Mutating a nanobody against a TetR/AcrR family protein

The target is a TetR/AcrR family transcriptional regulator C-terminal domain-containing protein from Roseobacteraceae.

Target sequence: MIERNCVMAPVPYDADRDLKAQLVDALEQSVIVITDKETLGLNRMVNAELLRDLDRAQAFYAELTTHNYPITQLIAGAMEAGTMRKADPSYAASQLLGLVKTFFFWPVYLLGERQDTSGIMEDCVNMFLSHYAADKEAAQ

Starting nanobody, numbered sequentially along the chain: EVQLVESGGGLVQAGESLRLSCAASGSIENFYLVGWYRQPPGKQREGVAAISSNGIEFYAESVKGRFAISKANAKNTVYLQMNSLRPEDTAVYYCKVYEYGDSYWGQGTQVTVSS

Structure prediction before any mutation:
């Protein structure tokens, strides 16, 4: 019970909602959480130590990798439902999070810069779904 | 929702020690990180120490070697042992718990270190 309850609650796939809308909503909520000012400051303190100590970094992140991310569970549900083509949900989530973090996390985290992000979340999700949406594959 | 209550603050002389407690209304085993923050007079709140769910400890450079974070899961309490206190450690100290998707603050406890 201990470490499984320390990660974000799952975000279940809702077959009655548009897939893009669900992905955008889940990612926007995640960005709010990870870019909260005090959370960023604590994260900087933590990673300053971890960058200097590979053994501690491995121990810290090994525990975190046993937890499901909310976006991974949403993606897995969409793949199971057939609205996304089947693939490894964790790998797909990593690809999507990489795109999103480039614009919404790293500039704030490393440089303290809040950029105009109008339309960028939709662009990230559109790029992701251009590869993973089942309907795109069927239309060709 | 989790409620957090900090205690153990007070007025001390430079070089003395204090132990802060942060008591949670729910199980602290559910949090991936628990942190202590402080807000010095006229400054922004800053992270001081943190402890992960599996007990890995982190410290700001300014307190490393002087402060020690710990937790007692059976008491749902996180502690900050503050040794060799300096006037620049004067601040309101807050605990914050991180559950993925949510985080919660305590109301703070004043620590004043006189020279």
């Amino acid at each position: 019970m201990i470490e499984r309850n320390c990660v974000m609650a799952p975000v279940p796939y809702d077959a009655d909602r548009d897939l893009k809308a669900q992905l955008v909503d889940a990612l926007e909520q995640s960005v709010i959480v990870i870019t909260d000012k005090e959370t960023l400051g604590l994260n900087r303190m933590v990673n300053a130590e971890l960058l200097r100590d590979l053994d501690r970094a491995q121990a810290f992140y090994a525990e975190l990798t046993t937890h499901n991310y909310p976006i991974t569970q949403l993606i897995a549900g969409a793949m199971e439902a057939g609205t996304m083509r089947k693939a490894d949900p964790s790998y797909a989530a990593s690809q999507l999070l990489g795109l999103v973090k480039t614009f919404f996390f790293w500039p704030v985290y490393l440089l303290g810069e809040r950029q105009d992000t109008s339309g960028i979340m939709e662009d990230c999700v559109n790029m992701f779904l251009s590869h993973y949406a089942a309907d795109k594959e069927a239309a060709q | 929702e989790v409620q957090l209550v900090e205690s153990g603050g007070g007025l001390v002389q430079a070089g003395e020690s204090l132990r802060l407690s942060c008591a949670a209304s729910g199980s602290i085993e559910n949090f991936y990180l628990v942190g202590w923050y402080r807000q010095p007079p006229g400054k922004q709140r800053e992270g001081v120490a943190a402890i992960s769910s599996n007990g890995i400890e982190f410290y700001a450079e300014s307190v490393k070697g002087r402060f020690a974070i710990s937790k007692a899961n059976a008491k749902n309490t996180v502690y900050l042992q503050m040794n060799s206190l300096r006037p620049e450690d004067t601040a309101v100290y807050y605990c914050k718990v991180y559950e993925y998707g949510d985080s919660y603050w305590g109301q703070g406890t004043q620590v004043t270190v006189s020279s």

However plausible they look, all structures and binding effects here are computed, not measured.

Trial 1 makes p.Tyr59Asn + p.Tyr104Gly, a pair classed by prediction as affinity-enhancing. Binder residue 59, in CDR2, keeps its hydrogen bond to target Glu49, which it makes through its backbone. Residue 104, in CDR3, has no lasting contact before or after. The binder changes pose and its Leu33 leaves target Leu42. These contacts do not explain the gain or say which mutation brings it. Both are carried forward.

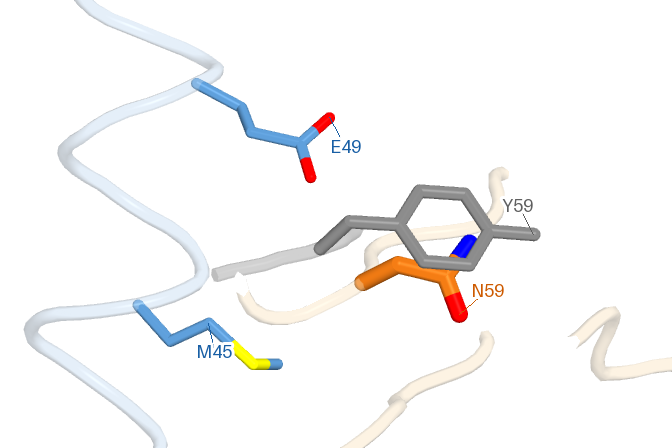
The p.Tyr59Asn site, with the old side chain gray, the new one orange, and target Met45 and Glu49 blue. Dashes in these pictures mark polar contacts in a single prediction; a bond that most other predictions lack is treated as absent in the text.

In trial 2, the binder bearing p.Gly101Thr is predicted to perform like the best design so far. The CDR3 glycine only grazes target Met8 and Val33, and threonine finds no steady partner, so little seems to be at stake. Glycine stays.

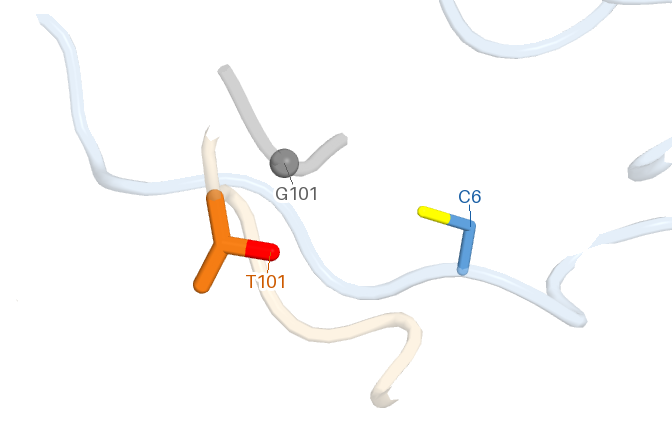
The p.Gly101Thr site with target Cys6.

If trial 3's p.Tyr32Leu goes ahead, the best design so far will be far outperformed in predicted binding. In CDR1, tyrosine rests against target Leu64, whereas leucine nestles among Glu63, Leu64, His67 and Tyr69. A compact, branched hydrophobic group probably fits this helix end better than a long aromatic one.

The binder's N-terminus also engages the target's: binder Glu1 meets Met8, Val2 pairs backbones with Val7, and Gln3 hydrogen-bonds to Arg4. Binder Tyr37 and Asn54 give up hydrogen bonds to the target backbone, apparently an affordable price. Leu32 is adopted.

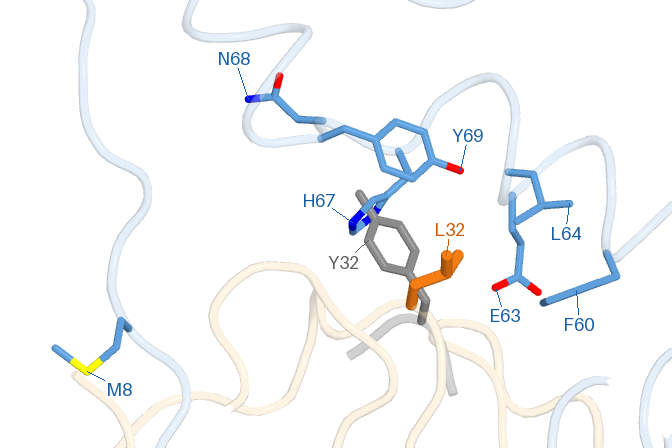
The p.Tyr32Leu site with target Glu63, Leu64, His67 and Tyr69.

When p.Ser103Asn is modeled in trial 4, the stability of the complex is essentially unaffected. The CDR3 serine shares a backbone hydrogen bond with target Cys6, while asparagine merely brushes Arg4 and Cys6. Binder Gln3 also loses its bond to target Arg4. Neither bond appears essential, and serine is retained.

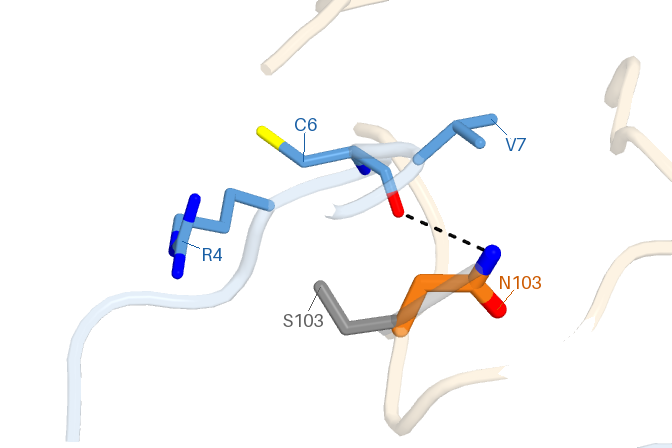
The p.Ser103Asn site with target Arg4, Cys6 and Val7.

In trial 5, the p.Phe31Asn + p.Leu32Arg variant's predicted grip is much looser than before. Binder residue 31 loses its hold on target Val7. Arg32 reaches target Val7 and Leu64 but forfeits leucine's contacts with Glu63, His67 and Tyr69. The pose moves, and binder Glu1 parts from target Arg4, Cys6 and Met8. Making these hydrophobic CDR1 residues polar plausibly spoils their fit, though the blame cannot be divided. Both mutations are dropped.

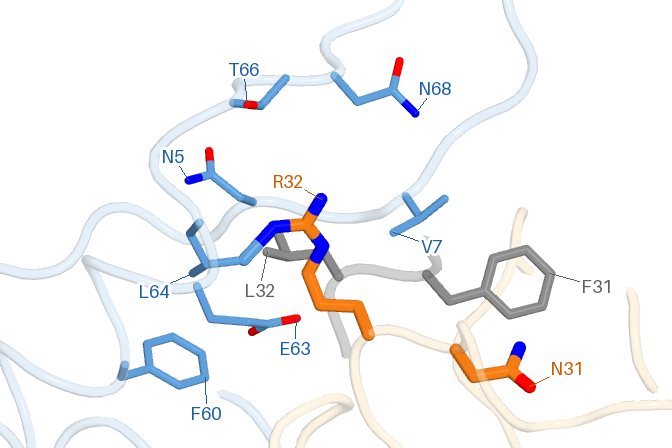
The p.Phe31Asn + p.Leu32Arg sites with target Val7, Glu63 and Leu64.

In trial 6, p.Tyr98Phe in the binder is expected to leave affinity intact. Removing this CDR3 hydroxyl removes a hydrogen bond to target Asn43, but the ring stays on Thr39 and trades Ile34 for Leu42. Binder Tyr37 and Ser103 gain bonds to the target backbone, which may compensate. The ring seems to matter more than the hydroxyl. Tyrosine stays.

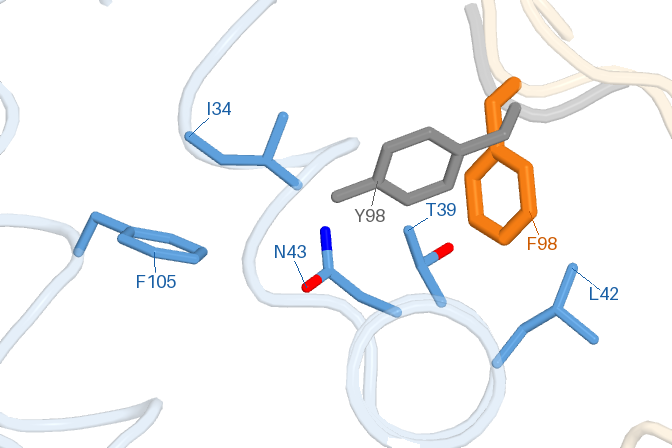
The p.Tyr98Phe site with target Ile34, Thr39, Leu42 and Asn43.

Trial 7 makes p.Lys96Ser, and its computed classification is strongly affinity-reducing. Lysine, at the base of CDR3, lies against target Thr39, while serine scarcely reaches Leu42. Binder Glu1 and Gln3 lose their links to target Arg4, and new contacts elsewhere do not make up the difference. Lysine's length may support the interface, but its charge disappears too, so either could matter. Lysine is retained.

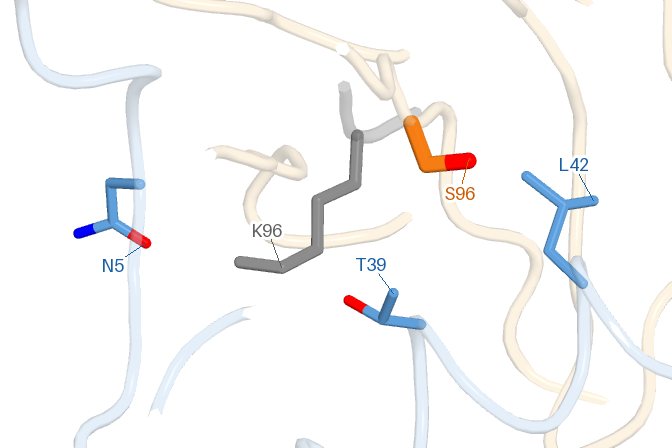
The p.Lys96Ser site with target Asn5, Thr39 and Leu42.

If trial 8's p.Ile56Met goes ahead, the best design so far will be matched in predicted binding. Both CDR2 side chains cover target Ala59 and Phe60, and methionine also extends to Arg56. The patch seems to accept either hydrophobic shape without rewarding extra reach. The mutation is not kept.

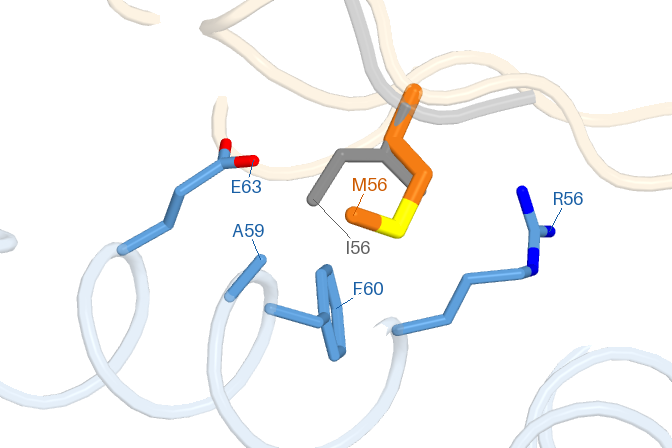
The p.Ile56Met site with target Arg56, Ala59 and Phe60.

When p.Asn54Arg is modeled in trial 9, the complex is neither stabilized nor destabilized. Arginine beside target Glu63 might suggest a salt bridge, but none appears. Both CDR2 residues lean on Glu63 and hydrogen-bond to it through their backbone, which probably explains the indifference. Asparagine stays.

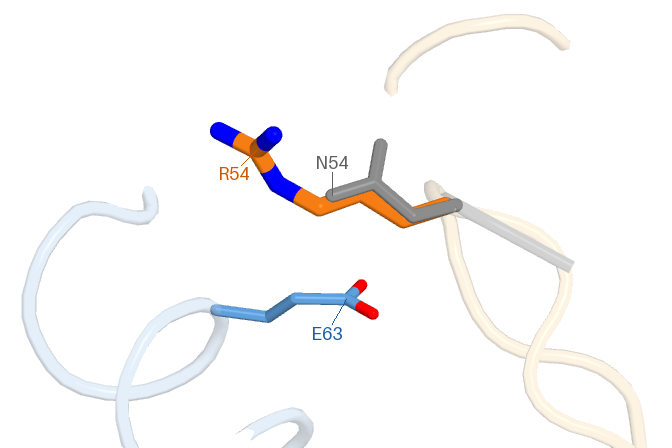
The p.Asn54Arg site with target Glu63.

In trial 10, the p.Ile56Leu + p.Gly101Thr variant's computed grip is tighter than before. Leu56 preserves the hydrophobic contact with target Ala59 and Phe60, and residue 101 exchanges a backbone hydrogen bond with target Met8 for packing against it. CDR3 engages more broadly: binder Tyr98 gains target Leu42, Tyr100 bonds to Ser30, and Asp102 meets Val33. Meanwhile binder Phe58 leaves target Phe60.

Threonine alone is neutral in trial 2, but that design lacks Leu32, so neither mutation can claim the credit here. Both are carried forward.

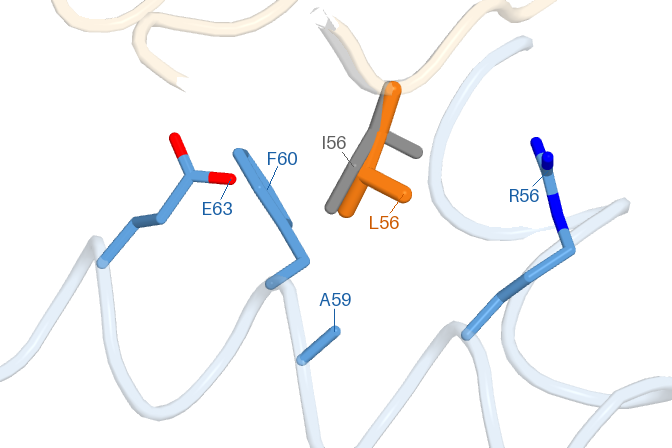
The p.Ile56Leu site with target Ala59 and Phe60.

In trial 11, the binder bearing p.Leu33Asn + p.Ser52Tyr is predicted to fall far short of the best design so far. Leu33 in CDR1 and Ser52 in CDR2 both touch target Phe60, and the serine hydrogen-bonds to Glu63. Asn33 only skims target Leu42, while Tyr52 reaches Val46 and Phe60 but loses the bond. Binder Ser53 loses its own bond to Glu63 as well. Lost hydrophobic cover, added bulk or both may be responsible. Neither mutation is kept.

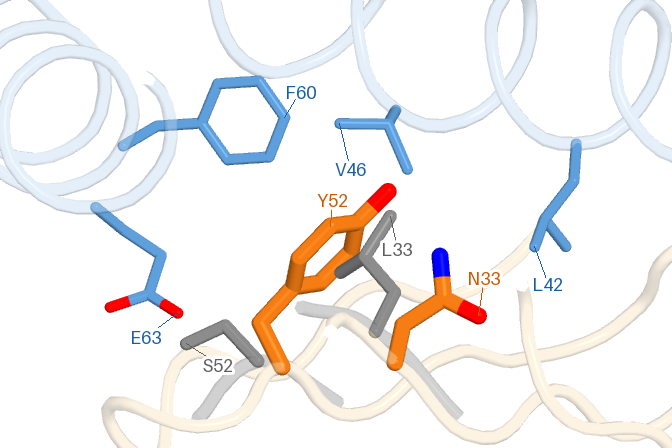
The p.Leu33Asn + p.Ser52Tyr sites with target Leu42, Val46, Phe60 and Glu63.

In trial 12, p.Phe58Leu + p.Tyr98Ser is expected to lower affinity greatly. In CDR2, Leu58 holds target Val46, Glu49 and Leu50 but loses Arg56. Ser98 abandons target Thr39, Leu42 and Asn43 for a glancing touch on Val33, and binder Arg45 loses its salt bridge to target Glu38. Since phenylalanine is tolerated at 98, losing that ring is a plausible cause, although the mutation at 58 may contribute. Both aromatics stay.

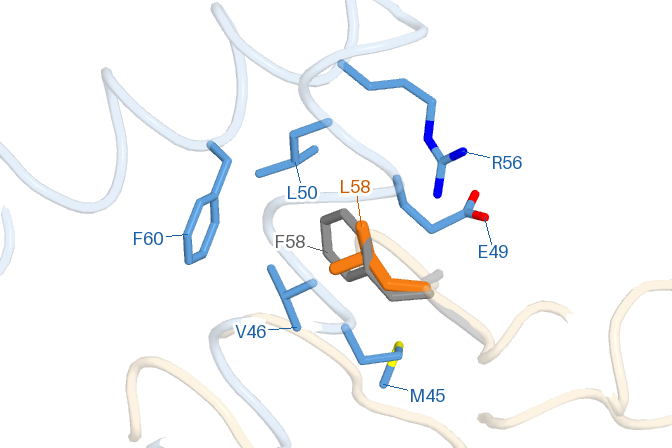
The p.Phe58Leu site with target Val46, Glu49, Leu50 and Arg56.

Trial 13 makes p.Ala50Ser + p.Gly104Val, classed by prediction as strongly affinity-reducing. Residue 50, in CDR2, touches target Leu42 either way, though serine brings a polar group to a nonpolar neighbor. Gly104 lies lightly against target Arg4, Asn5 and Cys6, whereas valine makes no lasting contact. The binder shifts, and its Val2 and Leu4 lose backbone pairing with target Val7 and Asn5. Valine may crowd that segment, but its effect is not isolated. Both mutations are dropped.

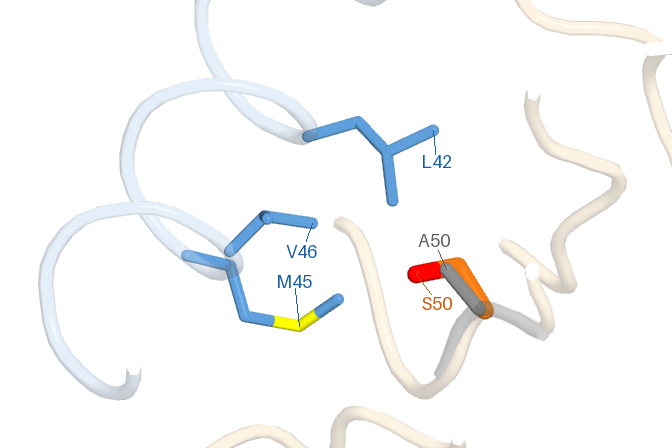
The p.Ala50Ser site with target Leu42, Met45 and Val46.

In trial 14, the binder bearing p.Gly104Tyr is predicted to underperform the best design so far by a wide margin. The restored tyrosine finds target Ile2, but the pose moves and the same backbone pairing breaks. This single mutation suggests that glycine leaves room for the target's N-terminal segment to lie along the binder. That reading fits trial 13 and hints that glycine contributes in trial 1. Gly104 stays.

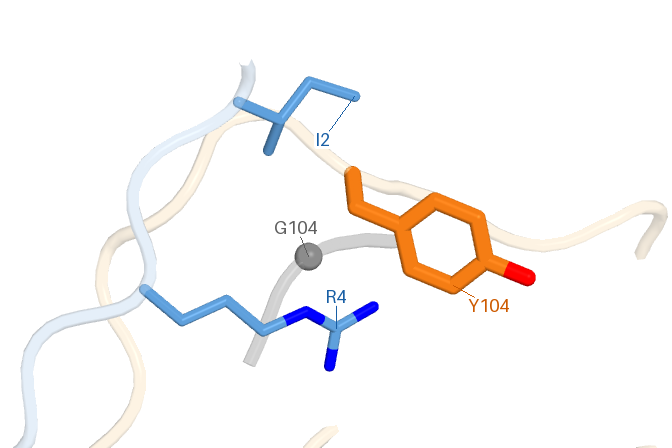
The p.Gly104Tyr site, with the old binder laid onto the new pose, beside target Ile2 and Arg4.

If trial 15's p.Glu99Asp goes ahead, the best design so far will be equaled in predicted binding. The shorter CDR3 acid touches target His67 instead of hydrogen-bonding to it. Binder Tyr100 swaps a bond to target Ser30 for one to Lys101, and binder Thr101 moves from target Met8 to Val7. These exchanges seem to cancel, and glutamate is retained.

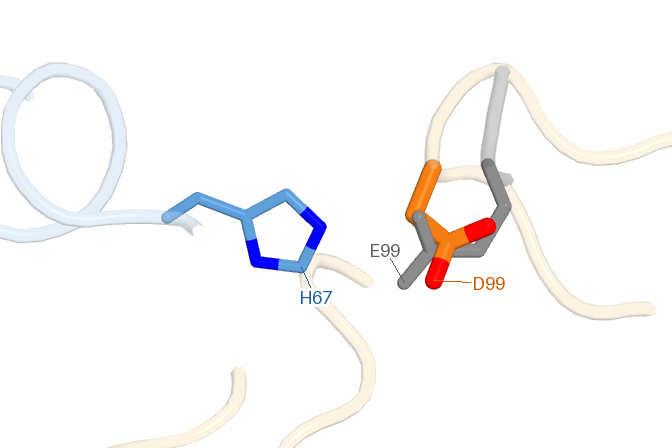
The p.Glu99Asp site with target His67.

The best design overall comes from trial 10 and carries p.Tyr32Leu + p.Ile56Leu + p.Tyr59Asn + p.Gly101Thr + p.Tyr104Gly. It is predicted to bind far better than the starting nanobody, with a confidently modeled interface.

Final sequence: EVQLVESGGGLVQAGESLRLSCAASGSIENFLLVGWYRQPPGKQREGVAAISSNGLEFNAESVKGRFAISKANAKNTVYLQMNSLRPEDTAVYYCKVYEYTDSGWGQGTQVTVSS

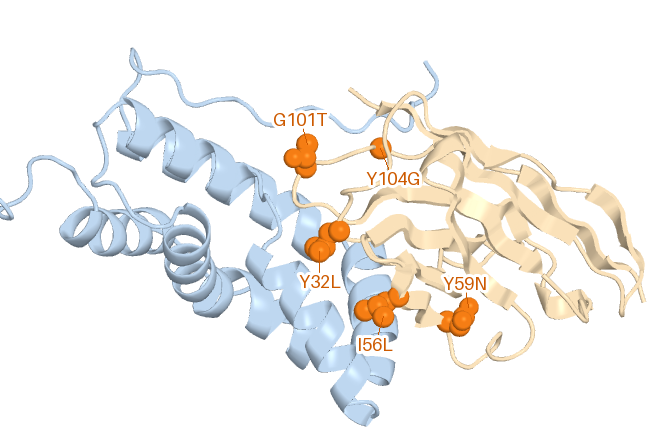
The final complex, with the target pale blue, the binder pale orange, and side chains that differ from the start as orange spheres.

Against this target, the predictions favor hydrophobic cover on the helices and room for the N-terminal segment. The clearest preferences in the binder are leucine at 32, against target Leu64 and His67; lysine over serine at 96; and glycine at 104, which appears to let binder Val2 and Leu4 pair with the target backbone. Paired mutations, less decisively, support keeping binder Phe31 on target Val7, Leu33 and a small Ser52 on target Phe60, aromatic rings at 58 and 98 along the target helix bearing Leu42 and Val46, and Leu56 together with Thr101.

The predictions disfavor bulk at binder position 104 and, more tentatively, polar replacements for the hydrophobic residues of CDR1. Arginine at 54, methionine at 56, phenylalanine at 98, aspartate at 99 and asparagine at 103 are tolerated but bring no expected gain.